Engineer: The surface this nanobody covers is a helical face of a DUF3077 domain-containing protein from Pseudomonas, with a mix of aromatic, aliphatic and charged side chains.

The target sequence is MNTVESIADDGIEHARYCTEQARWLNALGTSICDALVGGKASPDIRADRAKELASLICYLAHNLIHYSESRASEMEKELAAL

The starting nanobody is ELQLVESGGGLVQAGGSLTVSCAASGRGFSKSSLAWSRQAPGKERELVAGITASGITYYADTVKGRFTISRDNAKNTLYLQMNSLKPEDTAMYYCAAILYDESSPYLFYDYWGQGTQVTVSG

This is the structural model for those sequences.
């Protein structure tokens, strides 16, 4: 049985999940900057690595958007049913 | 197009070590970004570690220094070596493969395994 408290707890857990996803996006963005600034790898290799990291950012962001929209919709339905 | 099967989970005491594996069949493993995620009961699935096709690794802060991700493209296998295990590491561990379109980095397909249970007592 859902209560206002259980729905609020779900919302808090989802907010923590979003924070963790944002940390991943930040870490991947930092890795792109690191790949482009230097090191011993050739410019072509560094560009390929940056492209891989950017693609992963797009993947994680896409999943976060769709999951968050779904969770918000579910919590709205649960609140309406109280 | 990829099928992924995890193995190597089990019960281990706190402070112990365990390696979980993910065997892939099908096409595209060597070009995929690969990751381990985990989910504890009542919690959201969380990304634990990843490794790109070119070999760049990244880790969640909670496992950095304790876990090592690696891949063997000749064997189509992804590994996660877990050291200094804590009860908080108890979860179902899933491997994932993410395959990107060469012409459109915004277009991708993901594939997931069924998971292997890791339980850390103590």
């Amino acid at each position: 049985m859902n209560t206002v408290e259980s729905i609020a707890d779900d919302g808090i857990e989802h907010a923590r999940y979003c924070t963790e996803q944002a940390r991943w996006l930040n870490a991947l963005g930092t890795s792109i900057c690191d790949a482009l600034v230097g090191g011993k790898a050739s410019p072509d290799i560094r560009a390929d690595r940056a492209k891989e990291l950017a693609s992963l950012i797009c993947y994680l962001a896409h999943n976060l958007i769709h999951y968050s929209e779904s969770r918000a919709s579910e919590m709205e339905k649960e609140l309406a049913a109280l | 197009e990829l099928q992924l099967v995890e193995s190597g989970g089990g019960l281990v005491q706190a402070g112990g070590s365990l390696t979980v594996s993910c065997a892939a069949s099908g096409r595209g493993f060597s070009k995929s970004s690969l990751a381990w995620s985990r989910q504890a009961p009542g919690k959201e699935r969380e990304l634990v570690a990843g490794i790109t096709a070119s070999g760049i690794t990244y880790y969640a802060d909670t496992v950095k220094g304790r876990f090592t991700i690696s891949r063997d493209n000749a064997k189509n296998t992804l590994y996660l070596q877990m050291n200094s295990l804590k009860p908080e590491d108890t979860a179902m561990y899933y491997c994932a493969a993410i395959l990107y379109d060469e012409s459109s980095p915004y277009l991708f397909y993901d594939y997931w395994g069924q998971g292997t249970q890791v339980t850390v007592s103590g």

Analyst: The structures and binding effects we discuss are all computed, not measured. Numbering runs sequentially along each chain and follows no antibody scheme.

Engineer: The first round is F108L, in CDR3. Does it hurt binding?

Analyst: Yes, it is predicted to hurt. The binder's Phe108 rests against the target's Cys58, Tyr59 and His62, and with leucine no reliable pose emerges. The smaller side chain probably can't replace the ring's broad surface. Phe108 stays.

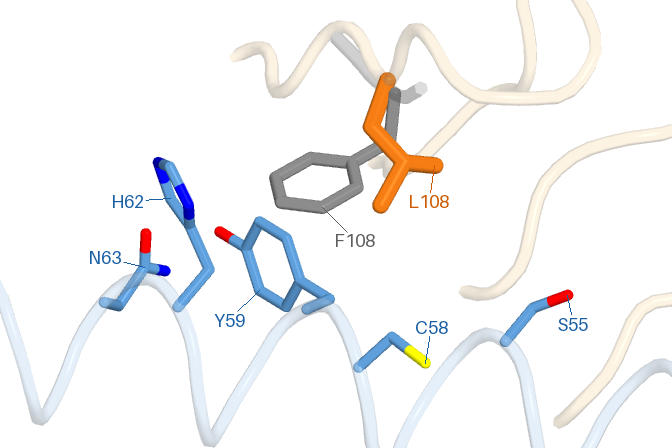
F108L is overlaid on the earlier pose, with the old side chain gray, the new one orange and target residues, including Cys58, Tyr59 and His62, blue. These views use one predicted model apiece and draw its polar contacts as dashes; the description keeps to bonds found in a majority of the models.

Engineer: Does Y58F, in CDR2, compromise binding relative to the starting design?

Analyst: No, it's a predicted improvement. Tyrosine touches the target's Trp24, Leu28 and Leu56, while phenylalanine meets Trp24, Leu28, Ser31 and Leu53. This largely nonpolar patch may suit the ring better without its hydroxyl. Although framework Glu44 stops packing against target Tyr67, this becomes the current lead.

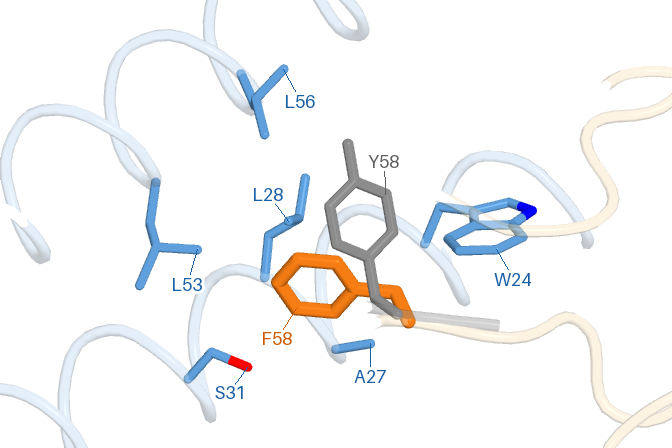
Y58F is shown with target Trp24, Leu28, Ser31, Leu53 and Leu56.

Engineer: I'm deciding whether to order S54Y in CDR2 with I98P in CDR3. Does that bind better or worse than the current lead?

Analyst: Far worse; predicted binding drops sharply. Binder Ser54 hydrogen-bonds to target Glu52, and binder Ile98 lies against target Tyr59. The variant can't be placed with confidence. Tyrosine might crowd the site and proline might distort the backbone, but their effects can't be separated.

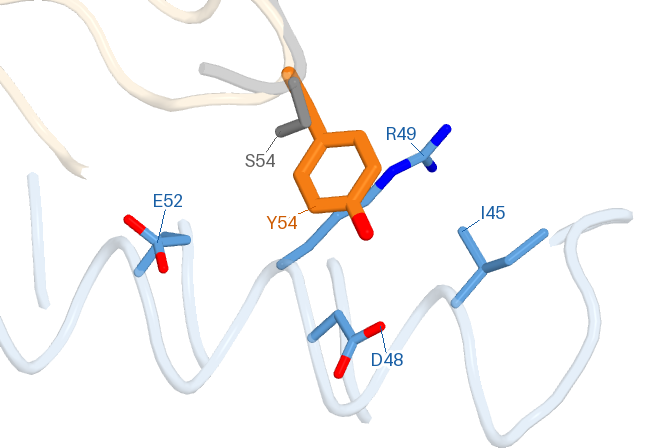
S54Y is shown with target Asp48, Arg49 and Glu52.

Engineer: What would you anticipate from S54Q alone?

Analyst: A decline in computed binding. Glutamine keeps the backbone hydrogen bond to target Glu52 and reaches target Arg49, but the bonds to Glu52 from the serine side chain and from binder Thr52 disappear. A short hydroxyl seems better placed for that carboxylate, so Ser54 stays.

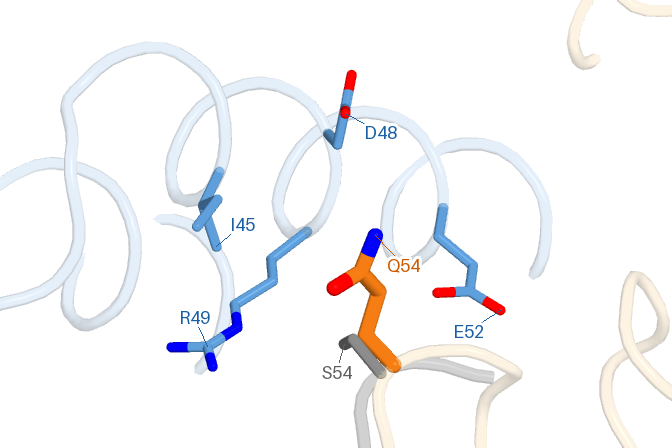
S54Q appears beside target Arg49 and Glu52.

Engineer: Does F58A, together with Y100K in CDR3, weaken or strengthen the association?

Analyst: Neither, in the prediction. Alanine keeps target Trp24 but gives up Leu28, Ser31 and Leu53. Lysine hydrogen-bonds to target Ser55, where tyrosine packs in the current lead. Binder Glu44 also regains its packing with target Tyr67, and the backbone of binder Ala53 bonds to target Glu52. Gains may offset losses, and neither mutation is kept.

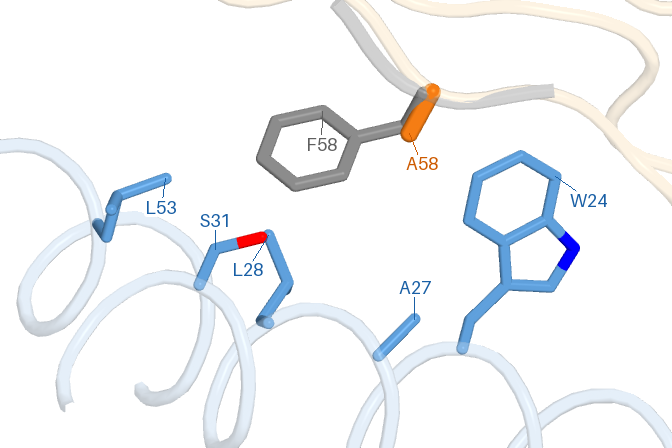
F58A is shown with target Trp24, Leu28, Ser31 and Leu53.

Engineer: Does the F58R variant still hold onto the target as well?

Analyst: Yes, about as well, as modelled. Arginine lies against target Trp24 and hydrogen-bonds to Ser31, perhaps compensating for the ring's lost leucine contacts. The pose also shifts. Binder Ser33 bonds to target Glu52 and Ser55, and binder Ala35 meets target Tyr59. Meanwhile the binder's Glu44 and Thr52 lose hydrogen bonds, and its Phe108 leaves target Tyr59. The current lead keeps Phe58.

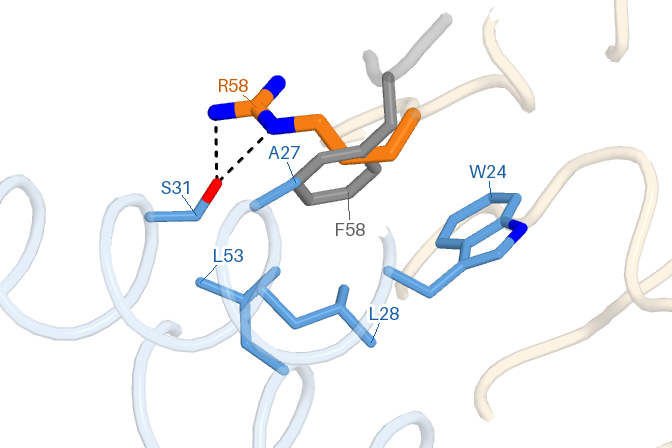
F58R appears with target Trp24, Leu28 and Ser31.

Engineer: Does I98V hurt the nanobody's binding?

Analyst: Yes, it hurts predicted binding. Valine still touches target Tyr59 and adds Ser55, and the binder's Ser33 and Ser37 gain hydrogen bonds. However, binder Glu44 loses its bond to target Tyr67, while binder Ile56 and Phe108 part from target Arg49 and Tyr59, respectively. Trimming a methyl group may change how the nanobody sits, though these mixed changes don't clearly explain the decline. Ile98 stays.

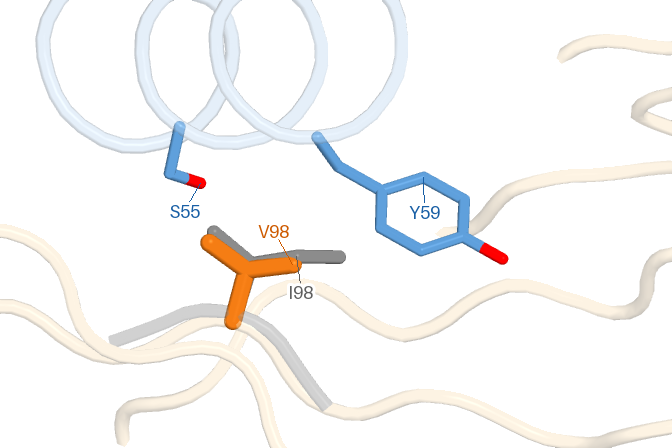
I98V is shown with target Ser55 and Tyr59, with the old binder overlaid on the new pose.

Engineer: Do T52M in CDR2 and P105S in CDR3 compromise binding relative to the current lead?

Analyst: Yes, they are predicted to compromise it severely. Binder Thr52 touches and hydrogen-bonds to target Glu52, whereas binder Pro105 has no consistent target contact. The variant has no dependable pose. Methionine may be too long, or losing proline may loosen the loop.

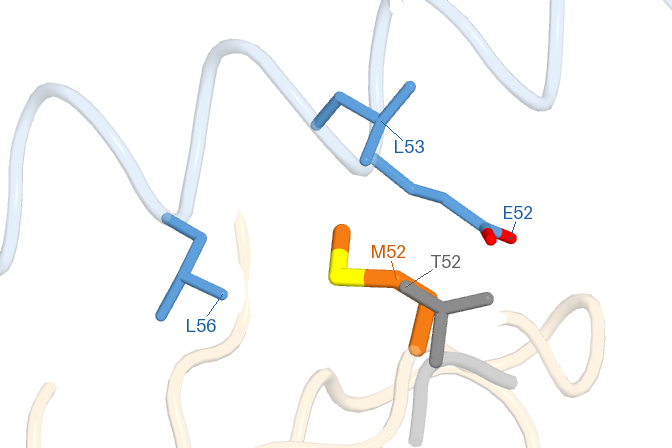
T52M is shown with target Glu52, Leu53 and Leu56.

Engineer: Suppose I order Y59A, in the binder's CDR2. Is it better or worse?

Analyst: Neither; expected binding is about the same. Tyrosine and alanine both merely graze target Trp24, which suggests this ring adds little. Binder Tyr100 picks up target Leu56, and binder Phe108 trades target Ser55 and Cys58 for His62. The mutation isn't carried forward.

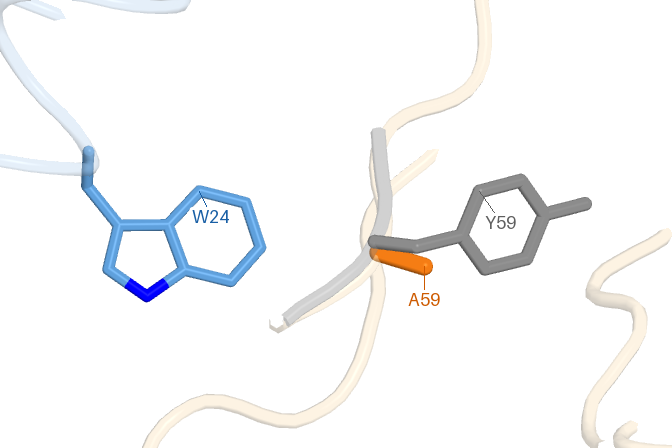
The binder's Y59A is shown with target Trp24.

Engineer: What outcome would you anticipate for A53M in CDR2 with D110V in CDR3?

Analyst: A large predicted decline. Binder Ala53 only brushes target Glu52, while binder Asp110 both packs against and hydrogen-bonds to target Tyr59. Valine's side chain can't make that bond, and methionine adds bulk, but with no trustworthy pose either mutation could be responsible.

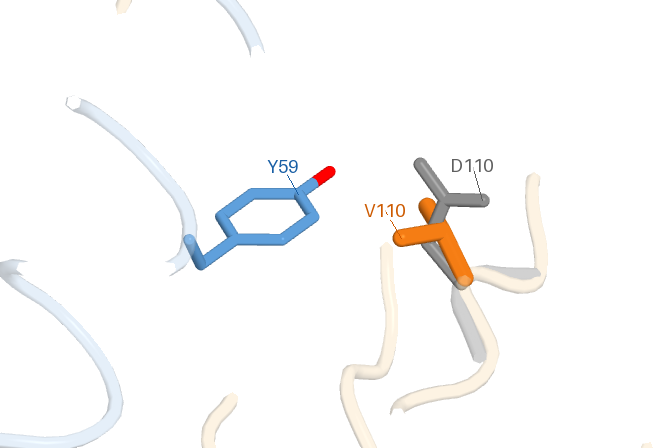
D110V is overlaid on the earlier pose beside target Tyr59.

Engineer: Does S54Y with I56W, both in CDR2, weaken or strengthen the association?

Analyst: It weakens it greatly, by the prediction. In the current lead, Ser54 bonds to target Glu52, and Ile56 sits against target Arg49 and Leu53. No convincing bound arrangement emerges for the variant. The large rings may overcrowd this loop, though neither is isolated here.

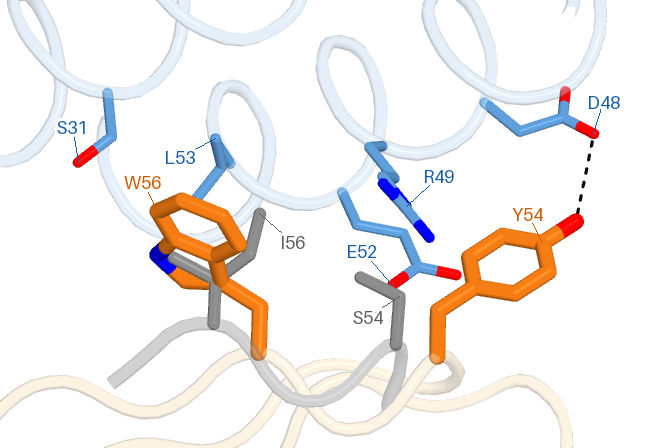
S54Y and I56W are shown with target Arg49, Glu52 and Leu53.

Engineer: Does the D110F variant hold on as well as the current lead?

Analyst: Yes, and it is predicted to hold even better. Phenylalanine gives up aspartate's hydrogen bond to target Tyr59 but spreads across Cys58, Tyr59 and His62, a patch that seems to reward a nonpolar ring. The binder's Ala35 and Ser37 also engage target Tyr59, and its Ser33 bonds to the backbone of target Glu52. Binder Glu44 and Thr52 lose hydrogen bonds, and binder Ile56 leaves target Arg49. D110F joins Y58F in the current lead.

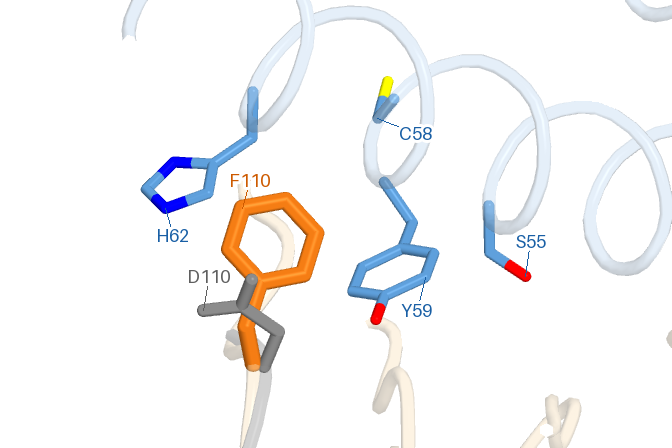
D110F is shown with target Cys58, Tyr59 and His62, with the old binder overlaid on the new pose.

Engineer: Does A53S with F110H hurt binding?

Analyst: Yes, predicted binding suffers badly. Serine turns alanine's packing against target Glu52 into a hydrogen bond, and binder Ile56 regains target Arg49. Histidine, however, keeps only target His62, losing Cys58 and Tyr59. The smaller, more polar ring is a plausible cause, but serine could contribute too. Both are dropped.

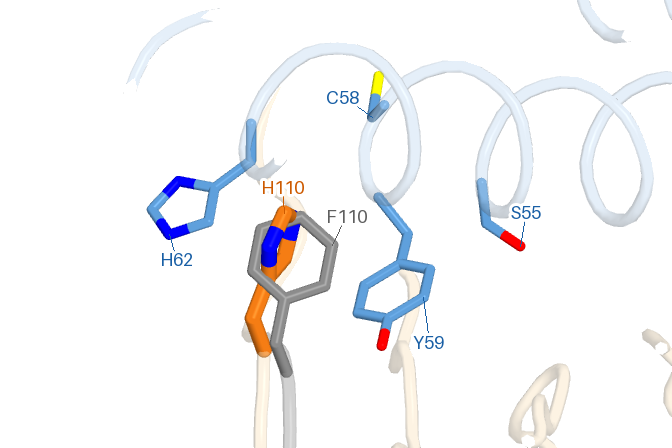
F110H appears with target Cys58, Tyr59 and His62.

Engineer: Does T52Q compromise binding relative to the current lead?

Analyst: Yes, heavily, in the prediction. Binder Thr52 now nestles against target Glu52 and Leu53, and glutamine leaves the pose unresolved. As may be true of methionine, a long, flexible side chain seems to fit this space poorly.

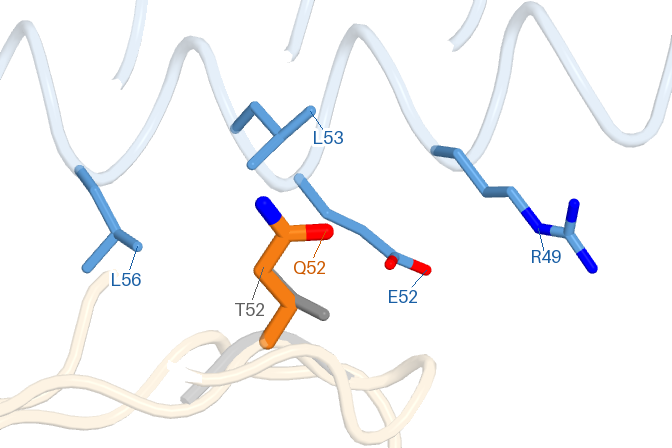
T52Q is overlaid on the earlier pose near target Arg49, Glu52 and Leu53.

Engineer: I'm considering ordering L34M, in CDR1. Does it bind better or worse?

Analyst: Neither; computed binding is about the same. Either side chain only skims target Leu56, so this conservative swap probably matters little at the interface. Binder Glu44 loses its packing with target His14, and the current lead stands.

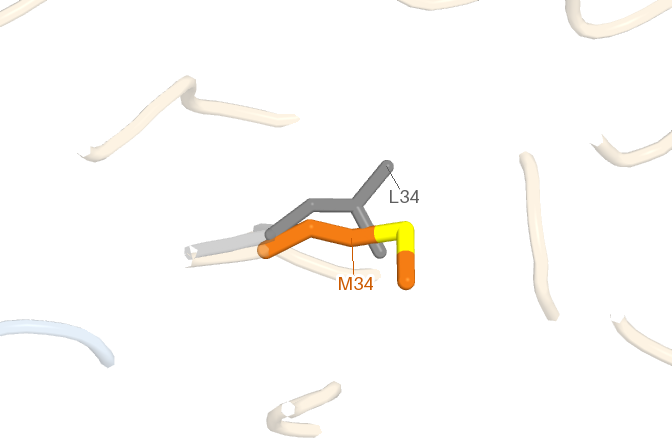
L34M is shown with no target residue close enough to draw.

Engineer: What would you anticipate from T52I with F58L?

Analyst: An improvement in predicted binding. Isoleucine keeps threonine's contacts with target Glu52 and Leu53 and adds Arg49. Like threonine, it branches next to the backbone, which may let it fit while adding nonpolar surface. Leucine keeps target Trp24 and Leu28 and gains Ala27, giving up Ser31, Leu53 and Leu56. Binder Leu47 also gains a backbone hydrogen bond to target Trp24. Both mutations are kept, and neither can take the credit alone.

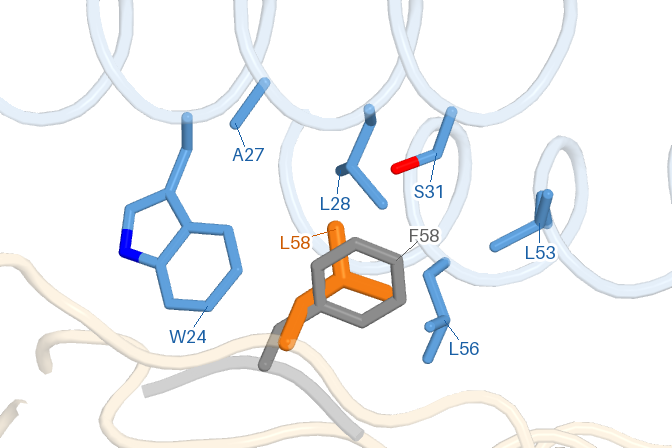
F58L is shown with target Trp24, Ala27 and Leu28.

Engineer: Which design comes out best overall?

Analyst: The one carrying T52I, Y58L and D110F relative to the start. It is predicted to bind far better than the starting nanobody, with a confidently modelled interface.

Its sequence is ELQLVESGGGLVQAGGSLTVSCAASGRGFSKSSLAWSRQAPGKERELVAGIIASGITLYADTVKGRFTISRDNAKNTLYLQMNSLKPEDTAMYYCAAILYDESSPYLFYFYWGQGTQVTVSG

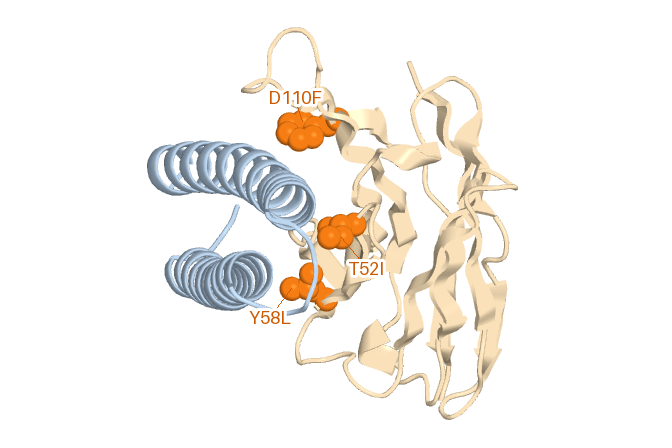
The final complex shows the target in pale blue and the binder in pale orange, with side chains that differ from the start as orange spheres.

Engineer: So what does this target want from a binder?

Analyst: The predictions favor nonpolar CDR3 side chains over the target's Ser55, Cys58, Tyr59 and His62: phenylalanine at binder positions 108 and 110, and isoleucine at 98. Around target Glu52, they favor a compact, branched residue at binder position 52 and serine at 54. Binder position 58, facing target Trp24, is more tolerant, with leucine serving alongside Ile52. The binder's framework contributes as well, with Glu44 forming a salt bridge to target Arg71 and Leu47 lying against target Trp24, though no round varies either.

The predictions argue against shrinking the binder's Ile98 or Phe108, putting glutamine at 52 or 54, and, on the weaker evidence of paired mutations, crowding that part of CDR2 with bulky side chains. Swaps at binder positions 34 and 59, which hardly reach the target, make little predicted difference.